Mutating a minibinder against a Bacillota response regulator

The target is a response regulator from Bacillota, possibly a single domain of it: MYRIAVLTNSRAQEAFWAEQILQFCAEHCLFPQMDCYHDQESFFEAARCDPLTNAVIALPGVDGLNAVEHLRALCPQTRVIWCSDLNFSLHAFRLRADYFLLEPVTEAALRQGFCIWLDQKNPAEQRRPDRNEHNKENDL

The starting binder is: PGFSDEEVERIIEEVRENPEAYIEQFREHVEALLDMDPDERRRFMEFLRRIFPEQVDRAVEAINQ

In silico complex, binder last:
Amino acid sequence: MYRIAVLTNSRAQEAFWAEQILQFCAEHCLFPQMDCYHDQESFFEAARCDPLTNAVIALPGVDGLNAVEHLRALCPQTRVIWCSDLNFSLHAFRLRADYFLLEPVTEAALRQGFCIWLDQKNPAEQRRPDRNEHNKENDL
Amino acid sequence: PGFSDEEVERIIEEVRENPEAYIEQFREHVEALLDMDPDERRRFMEFLRRIFPEQVDRAVEAINQ
């Protein structure tokens, strides 16, 4: 069961992320529980009360960095997409985000991120069957 | 699957010698690789391949000419 939380600071960003996630999930026959938040206090209160499987942090600049740092301290296992107007790729790597998106976001980058974040097969990756192995050692 | 230490070194050299071929955001991260040990370099380059696939692919193609 996917429990997805989206943290943004605007209704426009919320609508964008919700539409894109739900469209991708419908295409892949996924039926997540999804909630959207506009402030960090309510987001982290929800994360404390009920564990998140997936999170999108789409806050600008240092606010985004602080939110991802806080999320990792609270929820080390949650799979994270971080979207920022600043190039925090190294921070995202060190904070174990599953994907990082630098604005402006392209459809191709977004779909690649969703594939990684939700463990879905990207058609462009069909030549690398690391997840379709004969040996079970790596996935359990 | 992943980059060898030599491939990472050659990618770094390619980007630094041909900065006009790569976006600034990618170049900044290539510079950050210089302060990492080889194992972290390989892992960060794999992360960069996921988030900047066109930039990494361009560099890979260039080093294999």

All structures and mutation effects described here come from computation, and none was measured in an experiment.

What happens when the binder changes F to L at position 44, L to H at position 48 and F to L at position 52?

Result: The mutant scores far below its parent, the starting design, and cannot be placed reliably on the target. Of the three original residues, only F44 in helix 3 makes steady contact, against target S89, L90 and F93. Leucine may cover this patch less well, although the other mutations could contribute.

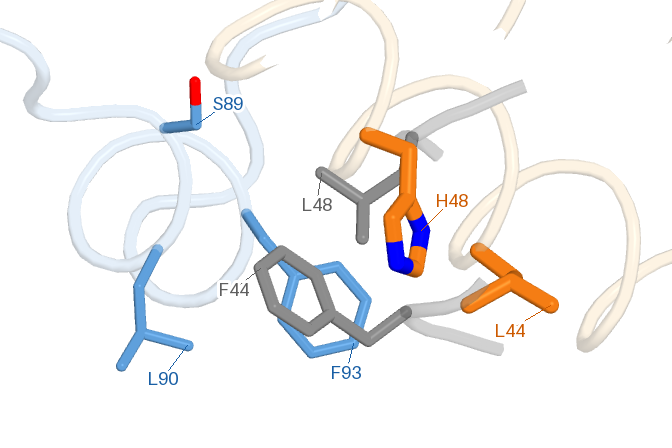
Binder mutations F to L at position 44 and L to H at position 48 near target S89, L90 and F93, with old side chains gray, new ones orange and target residues blue. Dashes in these pictures mark polar contacts in a single prediction; the text follows the consensus of the predictions, so the two can differ.

What does Q to S at position 25 do?

Result: It is predicted to be harmless but no help, so the parent stays. Binder Q25, in helix 2, rests against target L102, while the shorter serine only grazes target N87 as the binder shifts. That L102 contact seems dispensable.

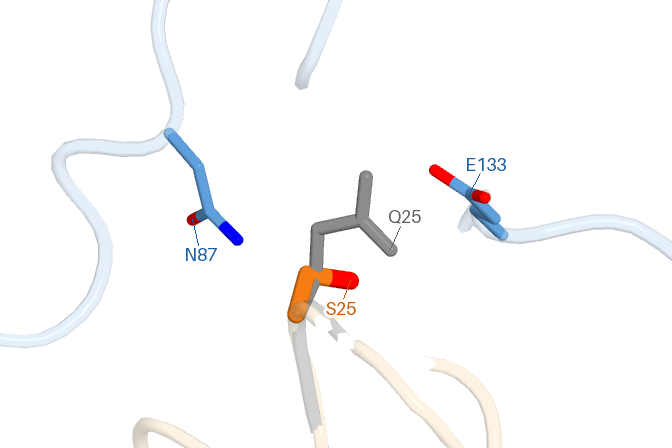
Q to S at position 25, with target N87 and E133.

How about E to D at position 28, F to P at position 44 and R to Q at position 50?

Result: Predicted binding is far worse, with no dependable binding arrangement. In the parent, E28 brushes target N87, F44 covers the patch around target L90, and R50 leans on target I116. Proline removes an aromatic ring and may distort helix 3, but its effect is not isolated.

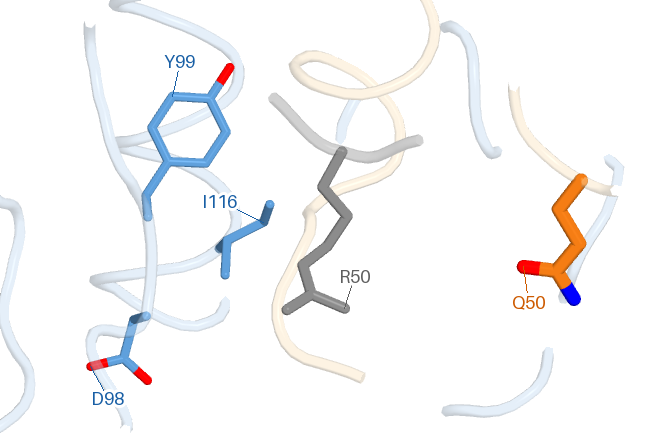
R to Q at position 50, with target D98, Y99 and I116.

What follows from F to I at position 47?

Result: The mutant is far less likely to bind, by the model, and its placement is uncertain. Binder F47, in helix 3, lies against target A92 and F93. Isoleucine is also hydrophobic, which suggests that the size or flat shape of the ring matters.

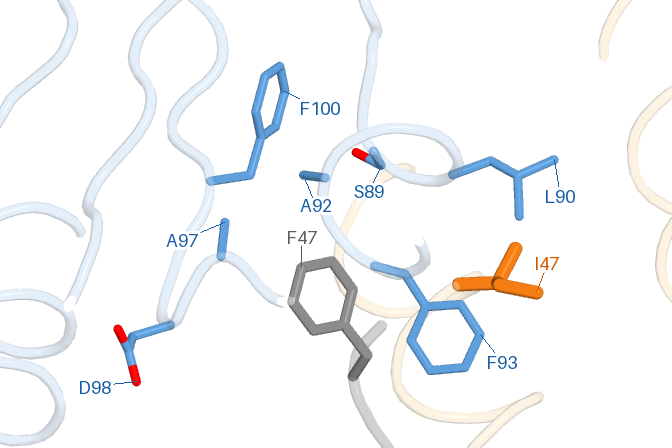
F to I at position 47, with target A92, F93 and their neighbors.

What about E to D at position 14?

Result: This mutant scores above the parent and replaces it. Neither side chain, in helix 1, steadily touches the target, yet the binder shifts. Its A32 meets target L90 and its F52 meets target N87 and L102, while its Q25, H29 and M36 lose their packing against target L102, S89 and L90, respectively. The contacts do not explain how shortening a remote side chain causes this.

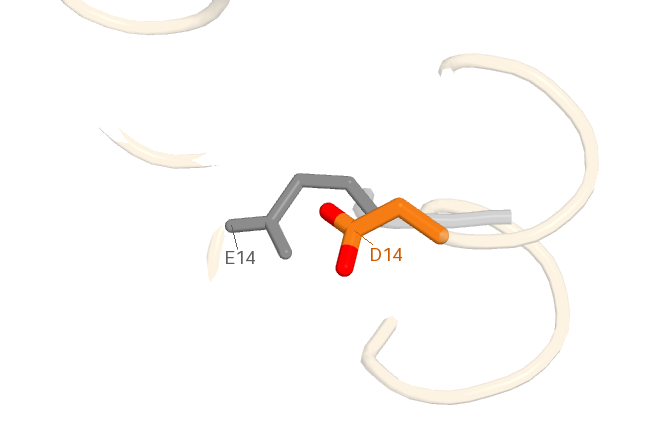
E to D at position 14, with no target residue close enough to draw.

With D14 in the parent, how do F to A at position 44 and F to M at position 47 fare?

Result: The pair is predicted to be very harmful, leaving no trustworthy complex. The parent's two rings share target F93, with F44 also on target L90 and F47 on target A92. Small alanine and flexible methionine probably cannot replace that surface.

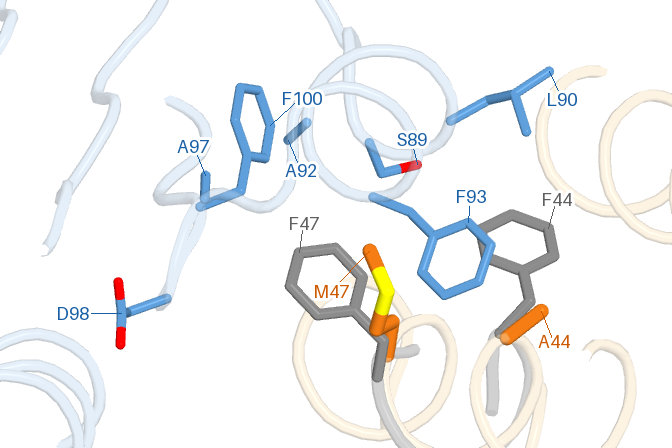
F to A at position 44 and F to M at position 47, with target L90, A92 and F93.

What comes of F to L at position 47 with L to Y at position 48?

Result: The mutant scores far below the parent, and its docking is unresolved. Leucine removes the ring that meets target A92 and F93, while tyrosine adds bulk where binder L48 only skims target S89. Either could spoil the fit.

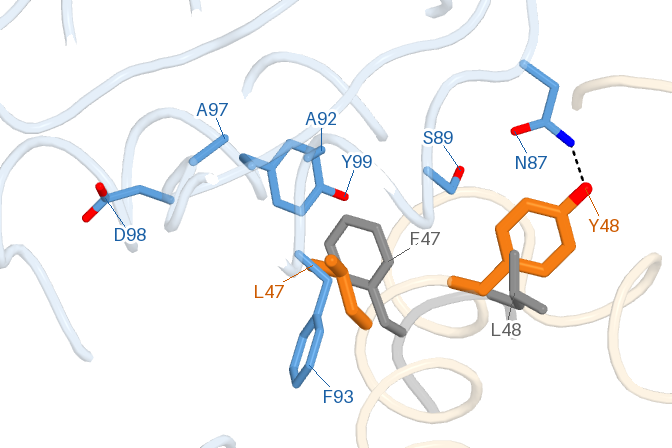
F to L at position 47 and L to Y at position 48, with target S89, A92 and F93.

What is the effect of I to E at position 51?

Result: The mutant is predicted to bind far worse and has no reliable placement. Binder I51, in helix 3, nestles against target S89, Y99 and F100. Burying a negative charge on this largely aromatic surface is probably costly.

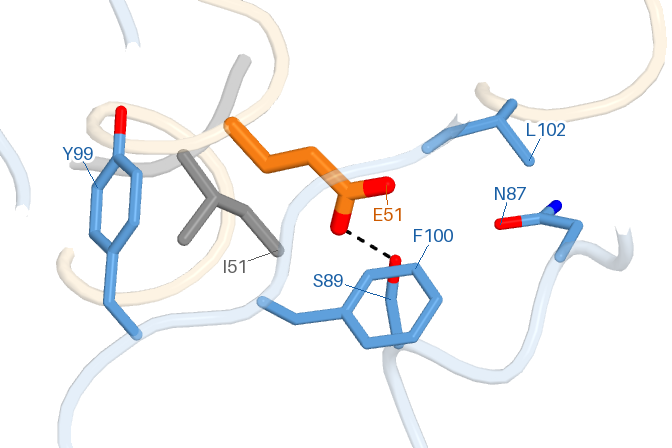
I to E at position 51, with target S89, Y99 and F100.

What about F to N at position 47 together with I to N at position 51?

Result: Binding is far less likely, by the model, which finds no convincing complex. The original side chains together cover target S89, A92, F93, Y99 and F100. Asparagine is uncharged, but is presumably too small and polar for this mostly hydrophobic stretch.

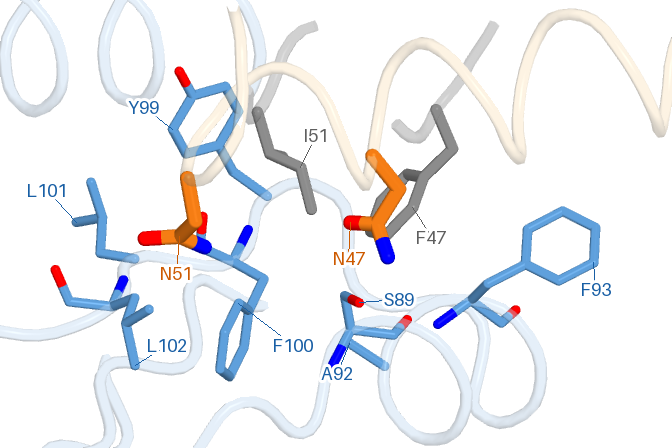
F to N at position 47 and I to N at position 51, with target A92, F93, Y99 and F100.

How do Q to M at position 25 and F to R at position 44 perform?

Result: They score far below the parent, with the binder's location left in doubt. Binder Q25 has no steady contact in this parent, whereas F44 sits on target L90 and F93. A charge on that nonpolar patch is the likelier cause, though not tested alone.

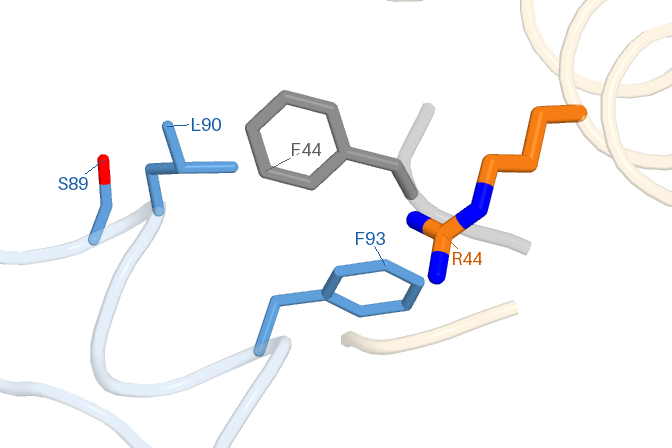
F to R at position 44, with target S89, L90 and F93.

What happens with H to Q at position 29 and L to Q at position 48?

Result: Predicted binding is far worse, and no clear arrangement emerges. Binder H29, in helix 2, hydrogen bonds to target S89, which binder L48 hardly reaches. The glutamines might disturb that bond or the binder's own packing.

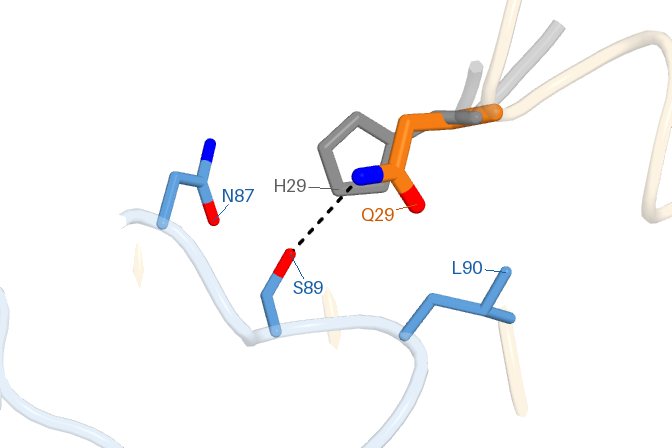
H to Q at position 29, with target N87, S89 and L90.

What of H to Y at position 29, F to V at position 47 and R to F at position 50?

Result: The combination is predicted to be very harmful and yields no dependable complex. In the parent, H29 hydrogen bonds to target S89, F47 meets target A92 and F93, and R50 makes a backbone hydrogen bond with target Y99 while resting on target I116. With all three altered, the blame cannot be assigned.

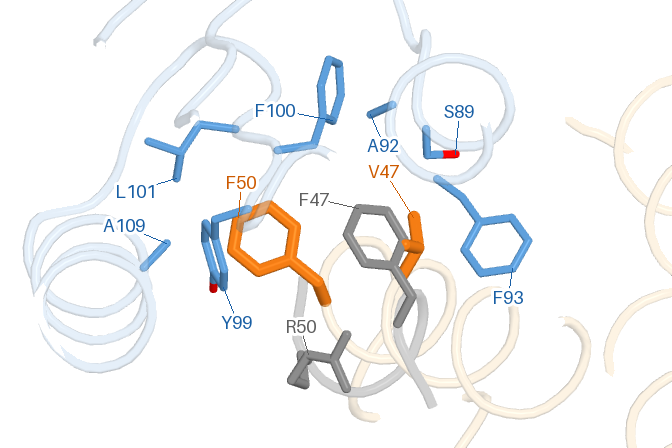
F to V at position 47 and R to F at position 50, with target A92, F93 and Y99.

What does F to P at position 47 do?

Result: The mutant scores far below the parent and cannot be docked with confidence. Proline takes the ring away from target A92 and F93. It also lacks the backbone hydrogen that helices use for bonding, so helix 3 may suffer too.

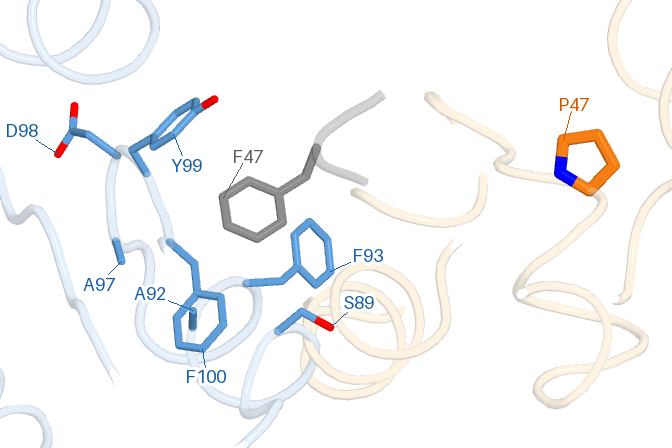
F to P at position 47, with target A92, F93 and their neighbors.

How about M to F at position 36 with R to M at position 43?

Result: The mutant is predicted to bind far worse, without a settled position. Binder M36, in a loop, and R43, in helix 3, both touch target F93. The replacements are hydrophobic, so that property alone appears insufficient around this ring.

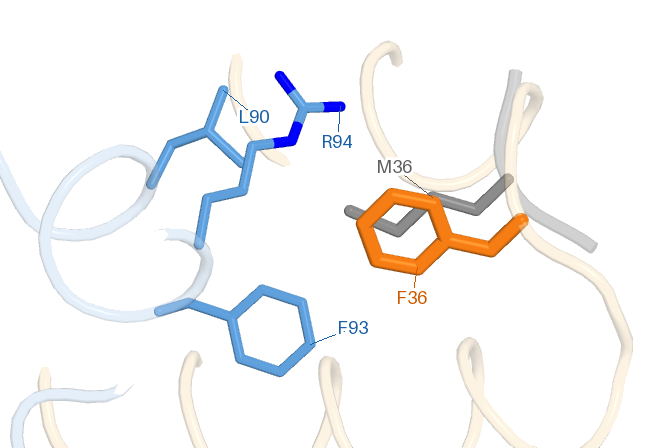
M to F at position 36, with target L90, F93 and R94.

What follows from P to Q at position 1 and H to N at position 29?

Result: This mutant scores far above the parent, and both mutations carry forward. Position 1 has no steady contact either way. Binder H29 hydrogen bonds only to target S89, whereas N29 bonds to both N87 and S89. Binder Q25 gains a backbone hydrogen bond with target N87 and packs against N87 and L102, while binder A32 leaves target L90 and binder F52 leaves target N87. The compact amide plausibly suits this polar spot, but it is not tested alone, and neither are the earlier glutamine and tyrosine.

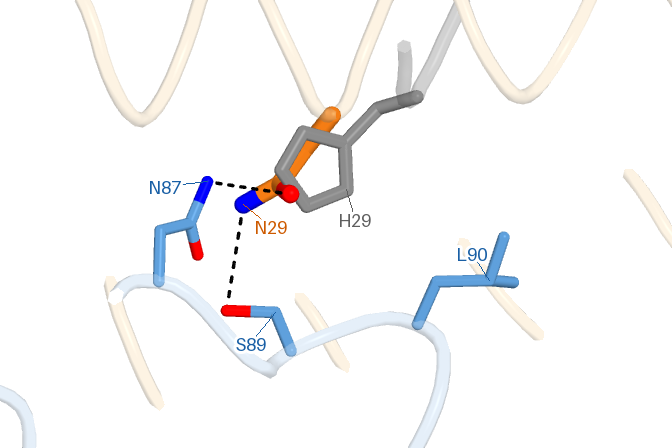
H to N at position 29, with target N87, S89 and L90.

On this parent, how do F to I at position 44, R to L at position 50 and I to L at position 51 fare?

Result: The mutant is far less likely to bind, by the model, and its interface is unresolved. Binder F44 and I51 together cover target S89, L90, F93, Y99 and F100, while R50 makes backbone hydrogen bonds with target Y99 and Q112 and touches I116. Altered shape, lost polar contacts or both may be responsible.

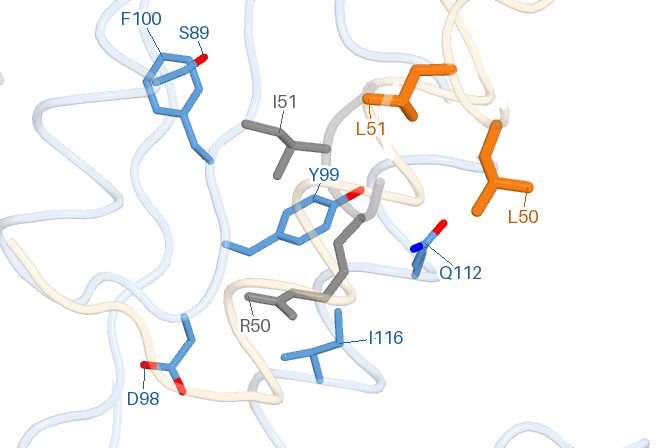
R to L at position 50 and I to L at position 51, with target Y99, F100, Q112 and I116.

What is the effect of I to P at position 23?

Result: It is predicted to be harmful, so the parent stays. This loop position has no steady target contact before or after, but the binder moves. Its Q25 and R50 gain hydrogen bonds to target S89 and the D98 backbone, respectively, while its F44 and I51 lose contact with S89. Proline may act indirectly by reshaping the loop.

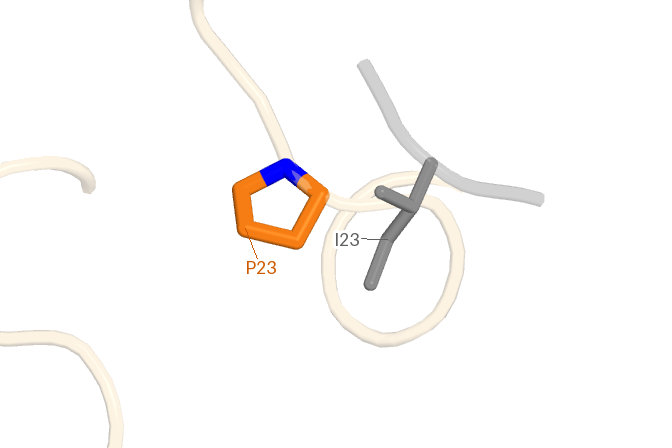
I to P at position 23, with no target residue close enough to draw.

What comes of E to V at position 46, F to L at position 52 and D to E at position 57?

Result: The mutant is predicted to bind better and becomes the parent. Positions 46 and 57, in helices 3 and 4, make no steady target contact, and loop position 52 loses its contact with target L102. Elsewhere, binder Q25 and R50 gain hydrogen bonds to target S89 and the D98 backbone, binder M36 returns to target L90, and binder I51 leaves S89. The same new bonds appear with proline at position 23, so they alone cannot explain the gain, and no single mutation can be credited.

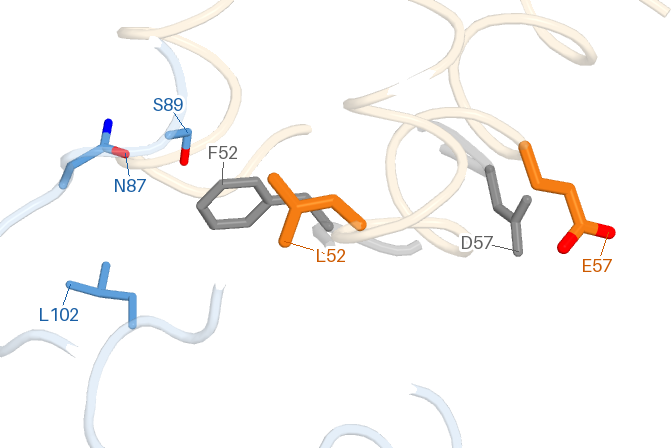
F to L at position 52 and D to E at position 57, with target N87, S89 and L102.

This last mutant is the best design overall. It carries Q1, D14, N29, V46, L52 and E57, scores far above the start and has a confidently predicted interface.

Its sequence is: QGFSDEEVERIIEDVRENPEAYIEQFRENVEALLDMDPDERRRFMVFLRRILPEQVERAVEAINQ

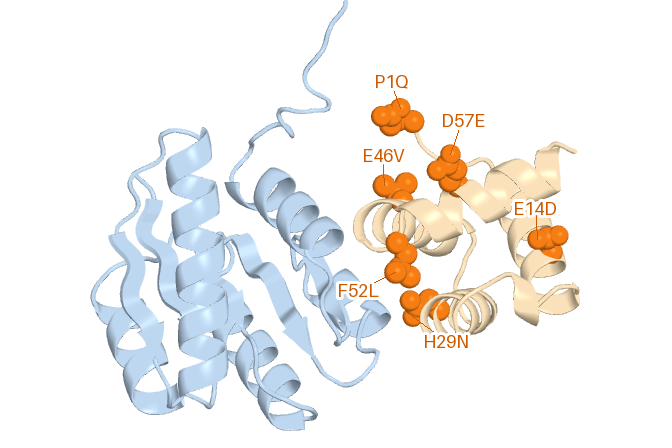
The final complex, with the target pale blue, the binder pale orange and side chains that differ from the start as orange spheres.

The predictions favor a binder whose helix 3 lays F44 and F47 over target L90, A92 and F93, and a hydrophobic I51 against target Y99 and F100. Single mutations support the ring at position 47 and argue against a negative charge at position 51, while the evidence for F44 comes only from combinations. Around this core, the best design keeps M36 on target L90, R43 on target F93, and R50 along target D98, Y99, Q112 and I116. Its E40, never mutated, forms a salt bridge with target R94.

On helix 2, the predictions favor polar side chains, with N29 hydrogen bonding to target N87 and S89, supported by binder Q25 and E28. They disfavor smaller or polar replacements in the hydrophobic core, aliphatic substitutes for its rings, and proline in helix 3 or at position 23. Positions outside the interface also deserve attention, since even E to D at position 14 improves predicted binding.